A binder for this site has to solve two chemical problems at once: covering exposed leucines and prolines, and accommodating the arginines, acidic side chains and hydroxyl groups among them. Burying nonpolar surface generally pays, while burying a polar group without a partner does not. The target is a DNA-binding CsgD family transcriptional regulator from Streptomyces.

Target sequence: MTRAGIFVENQLALLGIRYLLDAEADIQVAFAASTPFAVAPGSVDCLVLDRGLLGELPPAVPAARTVLLTRGPEPGSERTGATLPLDDAPLLLVDAIRRVAAPGPAPVRQGVATLSPREREVLGHLVEGCTHDQAARRIGISQHTVDTYVKRIRSKLGAHNKAQLVRAALTIP

The starting binder has 75 residues in three helices: SHMTEAEKEFAINQAFDQREYYEARLLREGRATPSIIAQMDKLLADFLEFVKNDPENSLKHLKEFLKELRKVASQ

The two are predicted to dock like this:
Amino acid sequence: MTRAGIFVENQLALLGIRYLLDAEADIQVAFAASTPFAVAPGSVDCLVLDRGLLGELPPAVPAARTVLLTRGPEPGSERTGATLPLDDAPLLLVDAIRRVAAPGPAPVRQGVATLSPREREVLGHLVEGCTHDQAARRIGISQHTVDTYVKRIRSKLGAHNKAQLVRAALTIP
Amino acid sequence: SHMTEAEKEFAINQAFDQREYYEARLLREGRATPSIIAQMDKLLADFLEFVKNDPENSLKHLKEFLKELRKVASQ
């Protein structure tokens, strides 16, 4: 059971989000409000927050456990656990809540702890000296998919060349 | 345009984030079979090709990808 709190200024959006989440058996809406209030530590597993309210909340819920709602598509790299446009909430919000509320490290952290199992697999082949094409064949996925995984790995590790990538890989537990 | 490129980049990151999430969830639930993983990987590869060939509709392709991904993960 994932406990979610919701702070969204627009009342129709708030009602729509509540209706969307009430349909999910694994999500409990702990509160839904258009005016922010102090949140007791540990009372929710994640916060859904209108971008306009970001600076008005006490830091009772880590940014990594927060889904930020924006007015349009924005590149993901914020300190929040997820960022998505409000217009895409019917499609994306439930999955975003499940992801940021999941046990374990928050996904916004730079460094090796944030690599997915597939990203670790790709990285392992590269460290062994595989080309992207060789890694793709060994994993059984397209080279275009591997190229994208490598781009994501480099971004998550802050590694801009192969030497930096290998060094970062050697610090993975 | 820069709006199209921003939407493409957003859609790709969402697709990979969701694929990574569902694999991790399937692993925790003991349901990450090679067949399910291969289907998820095919969906992701097809999505990347759709977005490459039709970047102005990247969010539409994302929506279709997520719909199919959820079906595969529910098997």

All structures here are predicted, and every verdict on binding is computed from them rather than measured. Each step makes one or more replacements in the parent, meaning the best binder so far.

## Step 1: position 12

Is p.Ile12Val predicted to enhance affinity, reduce it or leave it alone?

It leaves predicted affinity about the same, and the parent stays. Ile12, in the binder's first helix, only grazes target Thr148, and valine does likewise. The extra carbon of isoleucine appears to contribute little.

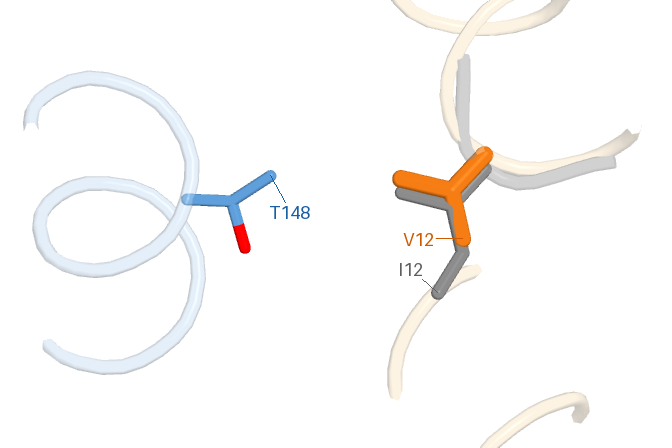
The p.Ile12Val replacement, with the old side chain in gray, the new one in orange and target Thr148 in blue. The close-ups each come from a single predicted structure, whose polar contacts are dashed; a bond that most other predictions lack is treated as absent in the text.

## Step 2: position 20

If we make p.Glu20Asp, do we lose predicted affinity?

No, we gain a great deal in the prediction, and this variant becomes the parent. Glu20, in the first helix, rests against target Ser116. Aspartate lies against both Ser116 and Tyr149 of the target and hydrogen-bonds to each, despite the like charge of target Glu119 nearby. Binder Glu23 also gains a salt bridge to target Arg118, and binder Ala24 meets target Pro117. The charge is unchanged, so reach is the likely explanation: a side chain one methylene shorter may fit the two hydroxyls and let the helix settle closer.

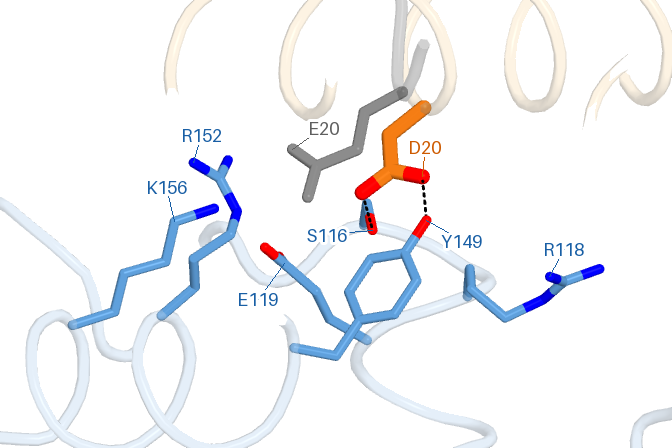
The p.Glu20Asp replacement among target Ser116, Arg118, Glu119 and Tyr149.

## Step 3: position 45

Is p.Ala45Gln an upgrade over the parent for predicted binding?

No, it is a sideways move and is not kept. Ala45, in the second helix, brushes target Thr145, whereas glutamine reaches target Ser142. The binder shifts, however, and its Phe10 loses contact with target Leu92. The gain and the loss may cancel.

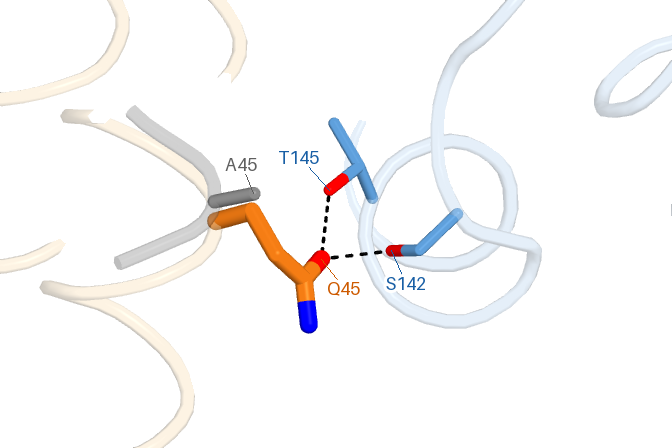
The p.Ala45Gln replacement beside target Ser142 and Thr145.

## Step 4: position 68

With p.Glu68Arg, would the binder be expected to hold the target more firmly?

No, about as firmly as before, so the parent stays. Neither side chain at this third-helix position keeps in contact with the target, which probably explains why even a charge reversal is tolerated.

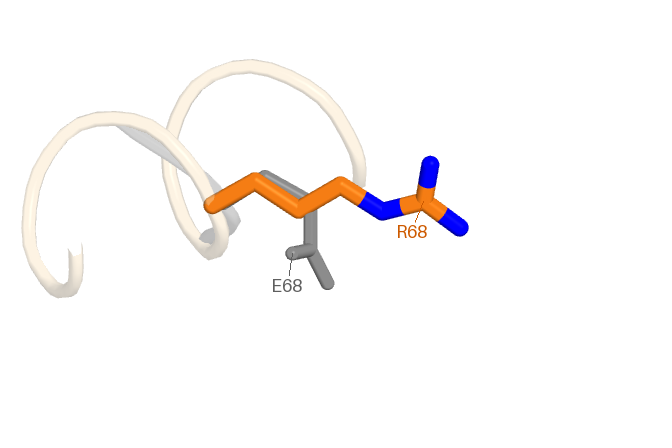
The p.Glu68Arg replacement, with no target residue near enough to draw.

## Step 5: position 63

Does p.Lys63Arg cost us anything in modelled binding?

No, modelled binding holds, but without a gain the parent keeps lysine. Both side chains lean from the third helix onto target Leu91, presumably through their hydrocarbon stems. A hydrogen bond appears between binder Tyr22 and target Asp95, with no clear overall benefit.

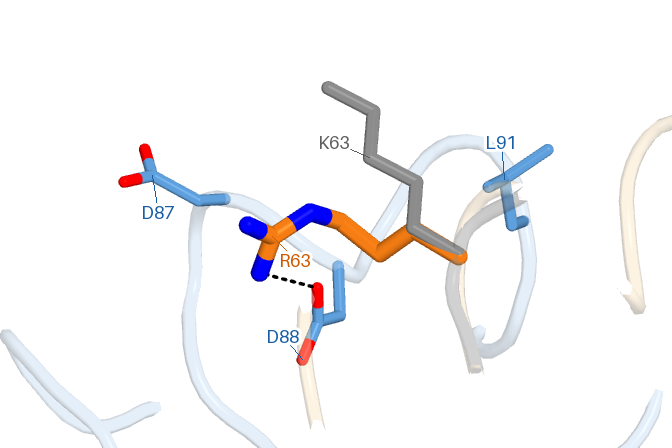
The p.Lys63Arg replacement near target Asp87, Asp88 and Leu91, with the old binder laid onto the new pose.

## Step 6: positions 18 and 21

Which word fits predicted binding after p.Gln18Phe and p.Tyr21Phe: stronger or weaker?

Neither; it is about equal, and the pair is dropped. In this parent, neither first-helix residue has a lasting target contact. Phe18 now lies against target Asp95, Ala96 and Arg99, and Phe21 against target Arg99 and Ala102. More contact need not help, perhaps because these rings cover charged groups without replacing their hydrogen bonds to water.

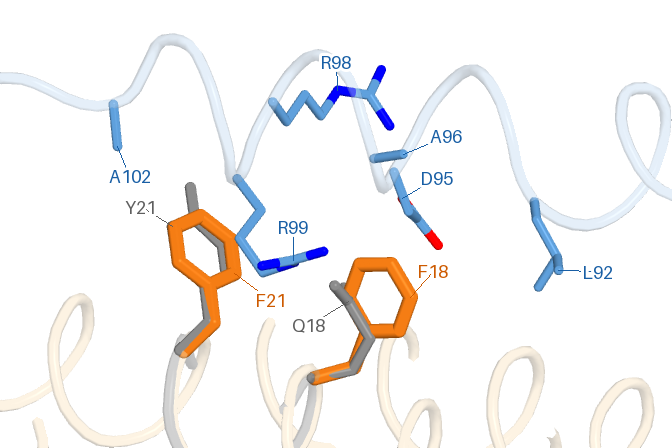
The p.Gln18Phe and p.Tyr21Phe replacements with target Asp95, Ala96, Arg99 and Ala102.

## Step 7: position 23

How should we categorise p.Glu23Arg: affinity-enhancing, affinity-reducing or affinity-neutral?

It is predicted to be strongly affinity-reducing, so Glu23 stays. This first-helix glutamate forms a salt bridge with target Arg118, and with arginine in its place the binder cannot be reliably positioned at all. Turning attraction into repulsion is the likely cause. The same reversal is harmless at binder position 68, which has no target partner.

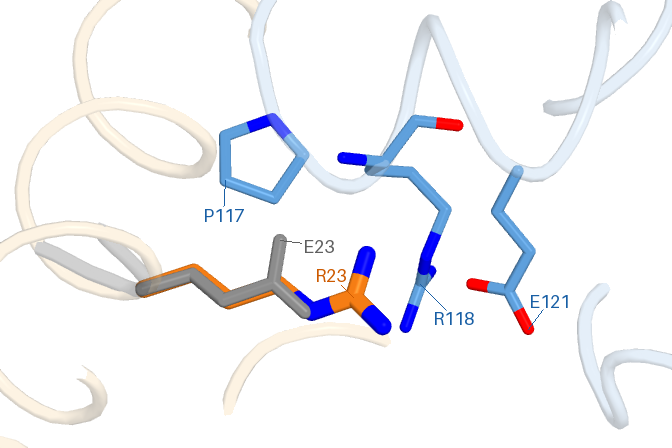
The p.Glu23Arg variant laid onto the parent's pose, near target Pro117, Arg118 and Glu121.

## Step 8: positions 7 and 27

If we make p.Glu7Lys and p.Leu27Phe, do we lose affinity?

Yes, predicted affinity falls, and the parent stands. At opposite ends of the first helix, Glu7 skims target Pro73 and Leu27 sits against target Pro117. Neither new residue maintains a contact, and binder Ala24 also loses Pro117. A poorer fit around that proline is plausible, though the two replacements cannot be judged separately.

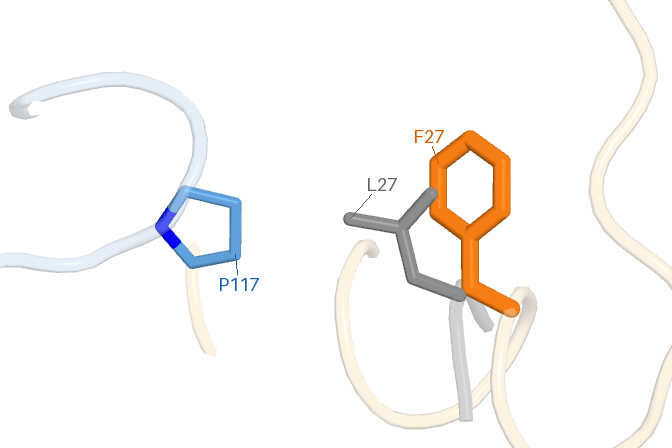
The p.Leu27Phe replacement beside target Pro117.

## Step 9: positions 6 and 59

Is p.Ala6Val with p.Leu59Met an upgrade over the parent?

Yes, it is a predicted upgrade, and both are carried forward. In the first helix, Val6 reaches target Pro73, where alanine has no steady contact. In the third, Met59 only grazes target Asp88 and Leu91, as leucine does. Elsewhere, binder Asp17 meets target Arg99, binder Gln18 hydrogen-bonds to that arginine, and binder Leu66 meets target Leu91. Valine against a proline ring is a reasonable nonpolar match, but the credit belongs to the pair.

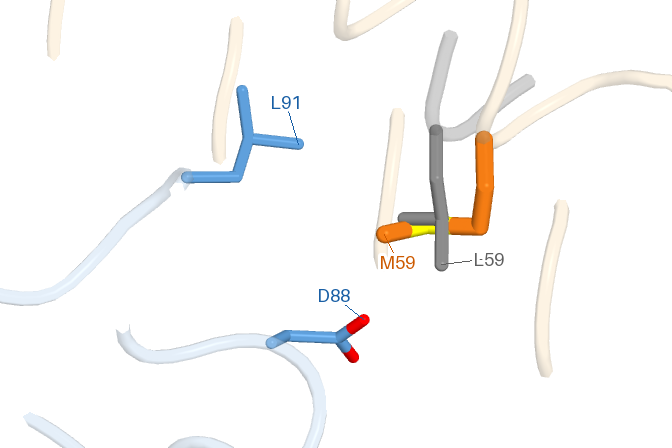
The p.Leu59Met replacement near target Asp88 and Leu91.

## Step 10: positions 19 and 63

Given p.Arg19Asp and p.Lys63Phe, would the binder hold on more firmly?

No, far less firmly in the prediction, and both are discarded. Binder Arg19, in the first helix, lies near the like charge of target Arg118, while binder Lys63 rests on target Leu91. An acid and an aromatic ring look suitable on paper, yet the variant has no dependable binding position. The contacts do not explain this or show which replacement is responsible.

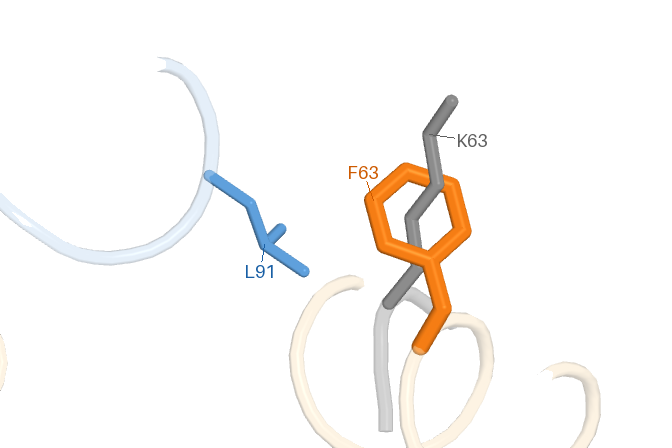
The p.Lys63Phe replacement beside target Leu91, with the variant laid onto the parent's pose.

## Step 11: positions 10 and 16

Do p.Phe10Pro and p.Phe16Leu cost us anything?

Yes, much predicted binding is lost, so both phenylalanines stay. Phe10 covers target Leu84, Pro85 and Leu92, and proline holds none of them. Leu16 retains the ring's contacts with target Thr148, Tyr149 and Arg152 but misses Thr145. The binder shifts, making new contacts through its Arg25, Leu44 and Leu48 while losing others through Gln14 and Gln18. Proline lacks a backbone amide hydrogen and may distort the first helix, although the smaller side chain at position 16 could also contribute.

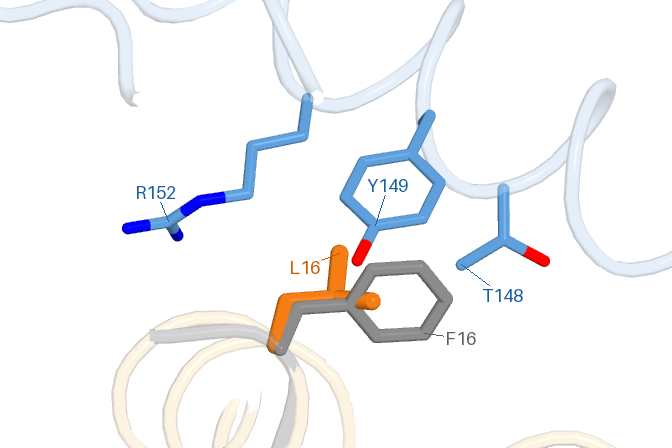
The p.Phe16Leu replacement with target Thr148, Tyr149 and Arg152, the old binder laid onto the new pose.

## Step 12: positions 28 and 44

Is binding with p.Arg28Lys and p.Leu44Ala predicted to be stronger or weaker?

Weaker, and the parent is retained. Arg28 in the first helix lightly touches target Pro103, and Leu44 in the second brushes target Thr145 and Tyr149. Both smaller residues lose touch. Binder Gln18 also loses its hydrogen bond to target Arg99, and binder Leu66 leaves target Leu91. One or both original residues may help seat the binder.

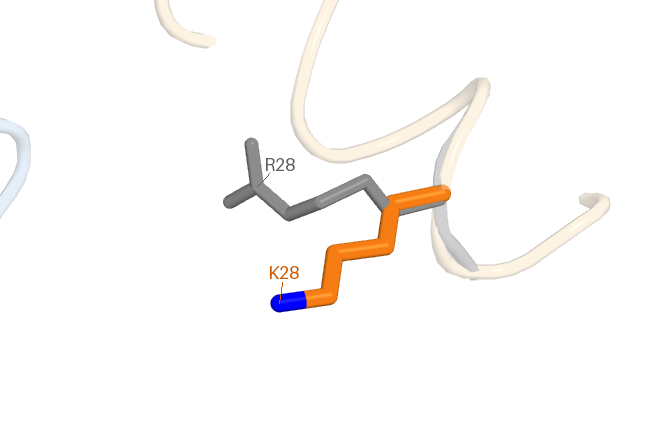
The p.Arg28Lys replacement, with the old binder laid onto the new pose and no target residue near enough to draw.

## Step 13: positions 20 and 48

Does p.Asp20Asn with p.Leu48Tyr enhance affinity, reduce it or leave it alone?

It sharply reduces predicted affinity, and neither replacement is kept. In the parent, Asp20 hydrogen-bonds to target Ser116 and Tyr149, and second-helix Leu48 fits against target His144 and Thr145. The variant cannot be placed with confidence. A neutral amide may accept those bonds less well, or tyrosine may be too bulky; this step cannot distinguish the two.

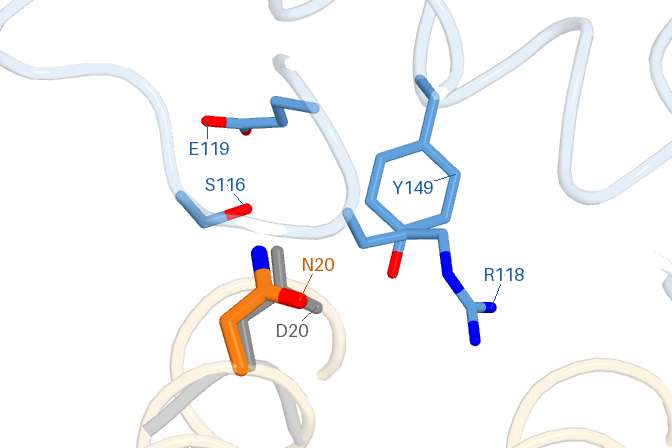
The p.Asp20Asn replacement among target Ser116, Arg118, Glu119 and Tyr149, with the variant laid onto the parent's pose.

## Step 14: position 22

If we make p.Tyr22Phe, do we lose affinity?

Yes, computed affinity falls, and tyrosine stays. This first-helix residue has only a glancing contact with target Asp95 in the parent, and phenylalanine has no lasting one. The sole difference is a hydroxyl. Because Tyr22 hydrogen-bonds to Asp95 in some related designs, that group may matter more than the parent's structure suggests.

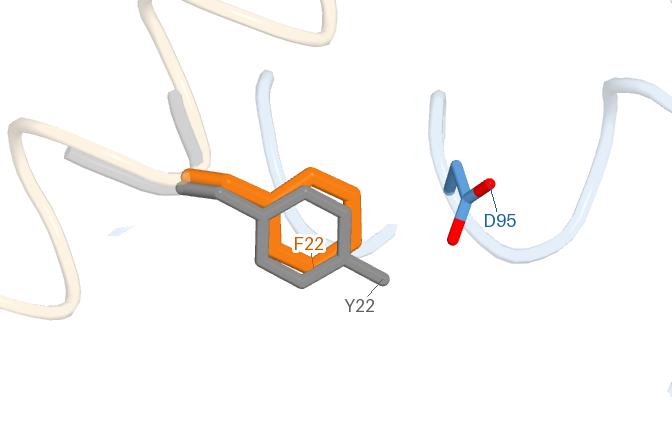
The p.Tyr22Phe replacement beside target Asp95.

## Step 15: position 13

Is p.Asn13Gly an upgrade for binding?

No, it is a predicted downgrade and is dropped. Asn13 hydrogen-bonds to target Arg152, which glycine scarcely reaches. Losing that bond probably hurts, and glycine's flexibility may also loosen the first helix.

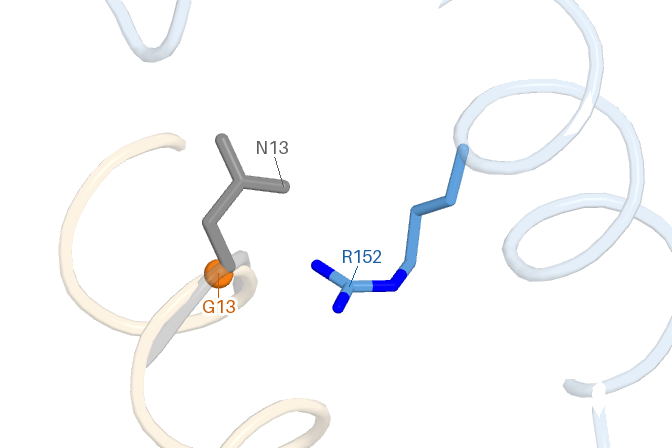
The p.Asn13Gly replacement beside target Arg152.

## Step 16: position 18

With p.Gln18Leu, would the binder be expected to hold the target more firmly?

Yes, more firmly in the prediction, and this variant becomes the parent. Gln18 lies against target Asp95 and Arg99, hydrogen-bonding to the latter. Leucine keeps only the Asp95 contact, but binder Tyr22 now settles against Asp95 and hydrogen-bonds to it. Leucine may steady the helix or help position that tyrosine. Nonpolar character alone may not suffice, since phenylalanine here brings no gain in step 6, albeit in an earlier parent and with a second replacement.

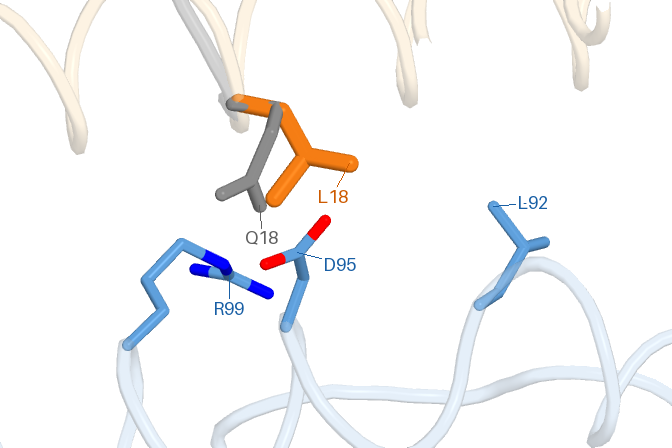
The p.Gln18Leu replacement near target Leu92, Asp95 and Arg99.

## Step 17: positions 10 and 70

Do p.Phe10Trp and p.Arg70Tyr cost us anything in binding?

Yes, the predicted loss is large, and the parent stays. Trp10 keeps target Leu84 and Pro85 but trades Leu92 for Pro73. Third-helix Arg70 forms a salt bridge with target Asp95 and a hydrogen bond to the backbone of target Leu91; tyrosine supplies neither. Binder Gln14, Asp17 and Leu18 also lose contacts. The missing charge, the larger ring at position 10, or both may unseat this region.

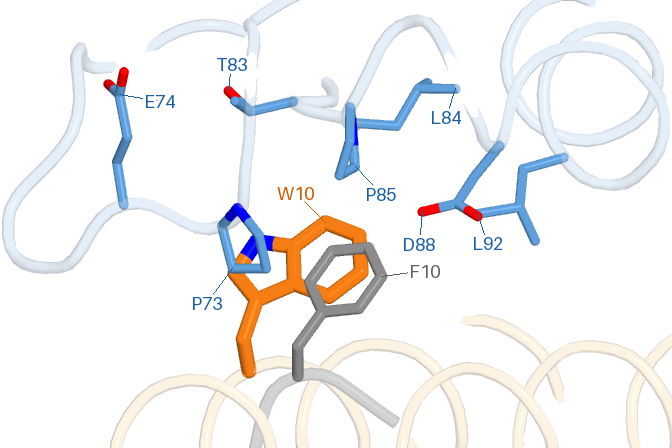
The p.Phe10Trp replacement among target Pro73, Leu84, Pro85 and Leu92.

## The resulting binder

The best design comes from step 16. It carries p.Ala6Val, p.Gln18Leu, p.Glu20Asp and p.Leu59Met, has a confidently modelled interface, and is predicted to bind far better than the starting binder.

Final sequence: SHMTEVEKEFAINQAFDLRDYYEARLLREGRATPSIIAQMDKLLADFLEFVKNDPENSMKHLKEFLKELRKVASQ

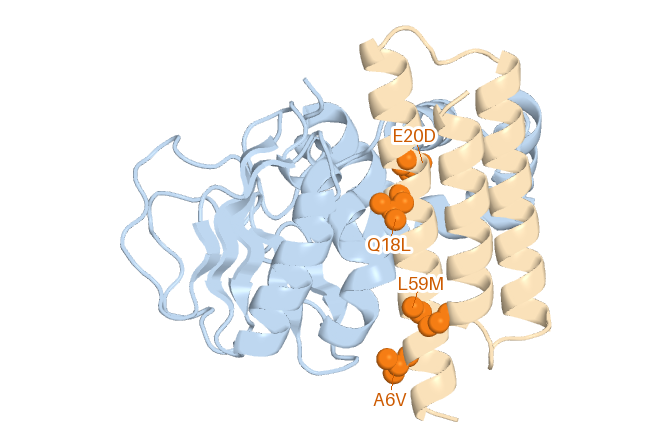
The whole final complex, with the target in pale blue, the binder in pale orange and the side chains that differ from the start as orange spheres.

The predictions favor an interface carried mainly by the binder's first helix. The clearest preferences are a short acid at position 20, facing target Ser116 and Tyr149, and glutamate at 23, facing target Arg118. Single replacements also support leucine at 18 and a tyrosine hydroxyl at 22, both beside target Asp95, and a hydrogen-bonding asparagine at 13 for target Arg152.

Paired replacements give less certain support for phenylalanine at 10 on the target's Leu84, Pro85 and Leu92 patch, phenylalanine at 16 by target Tyr149, and aliphatic residues at 6 and 27 against target Pro73 and Pro117. The same caution applies to leucine at 48 by target His144 and arginine at 70 for target Asp95.

The predictions disfavor a positive charge at binder position 23, glycine at 13 and removal of the hydroxyl at 22. They also disfavor the pairs that put proline into the first helix, trim positions 28 and 44, or place aromatic rings at 27, 48, 63 or 70. Overall, they favor polar groups of suitable length and charge, surrounded by closely fitting nonpolar side chains.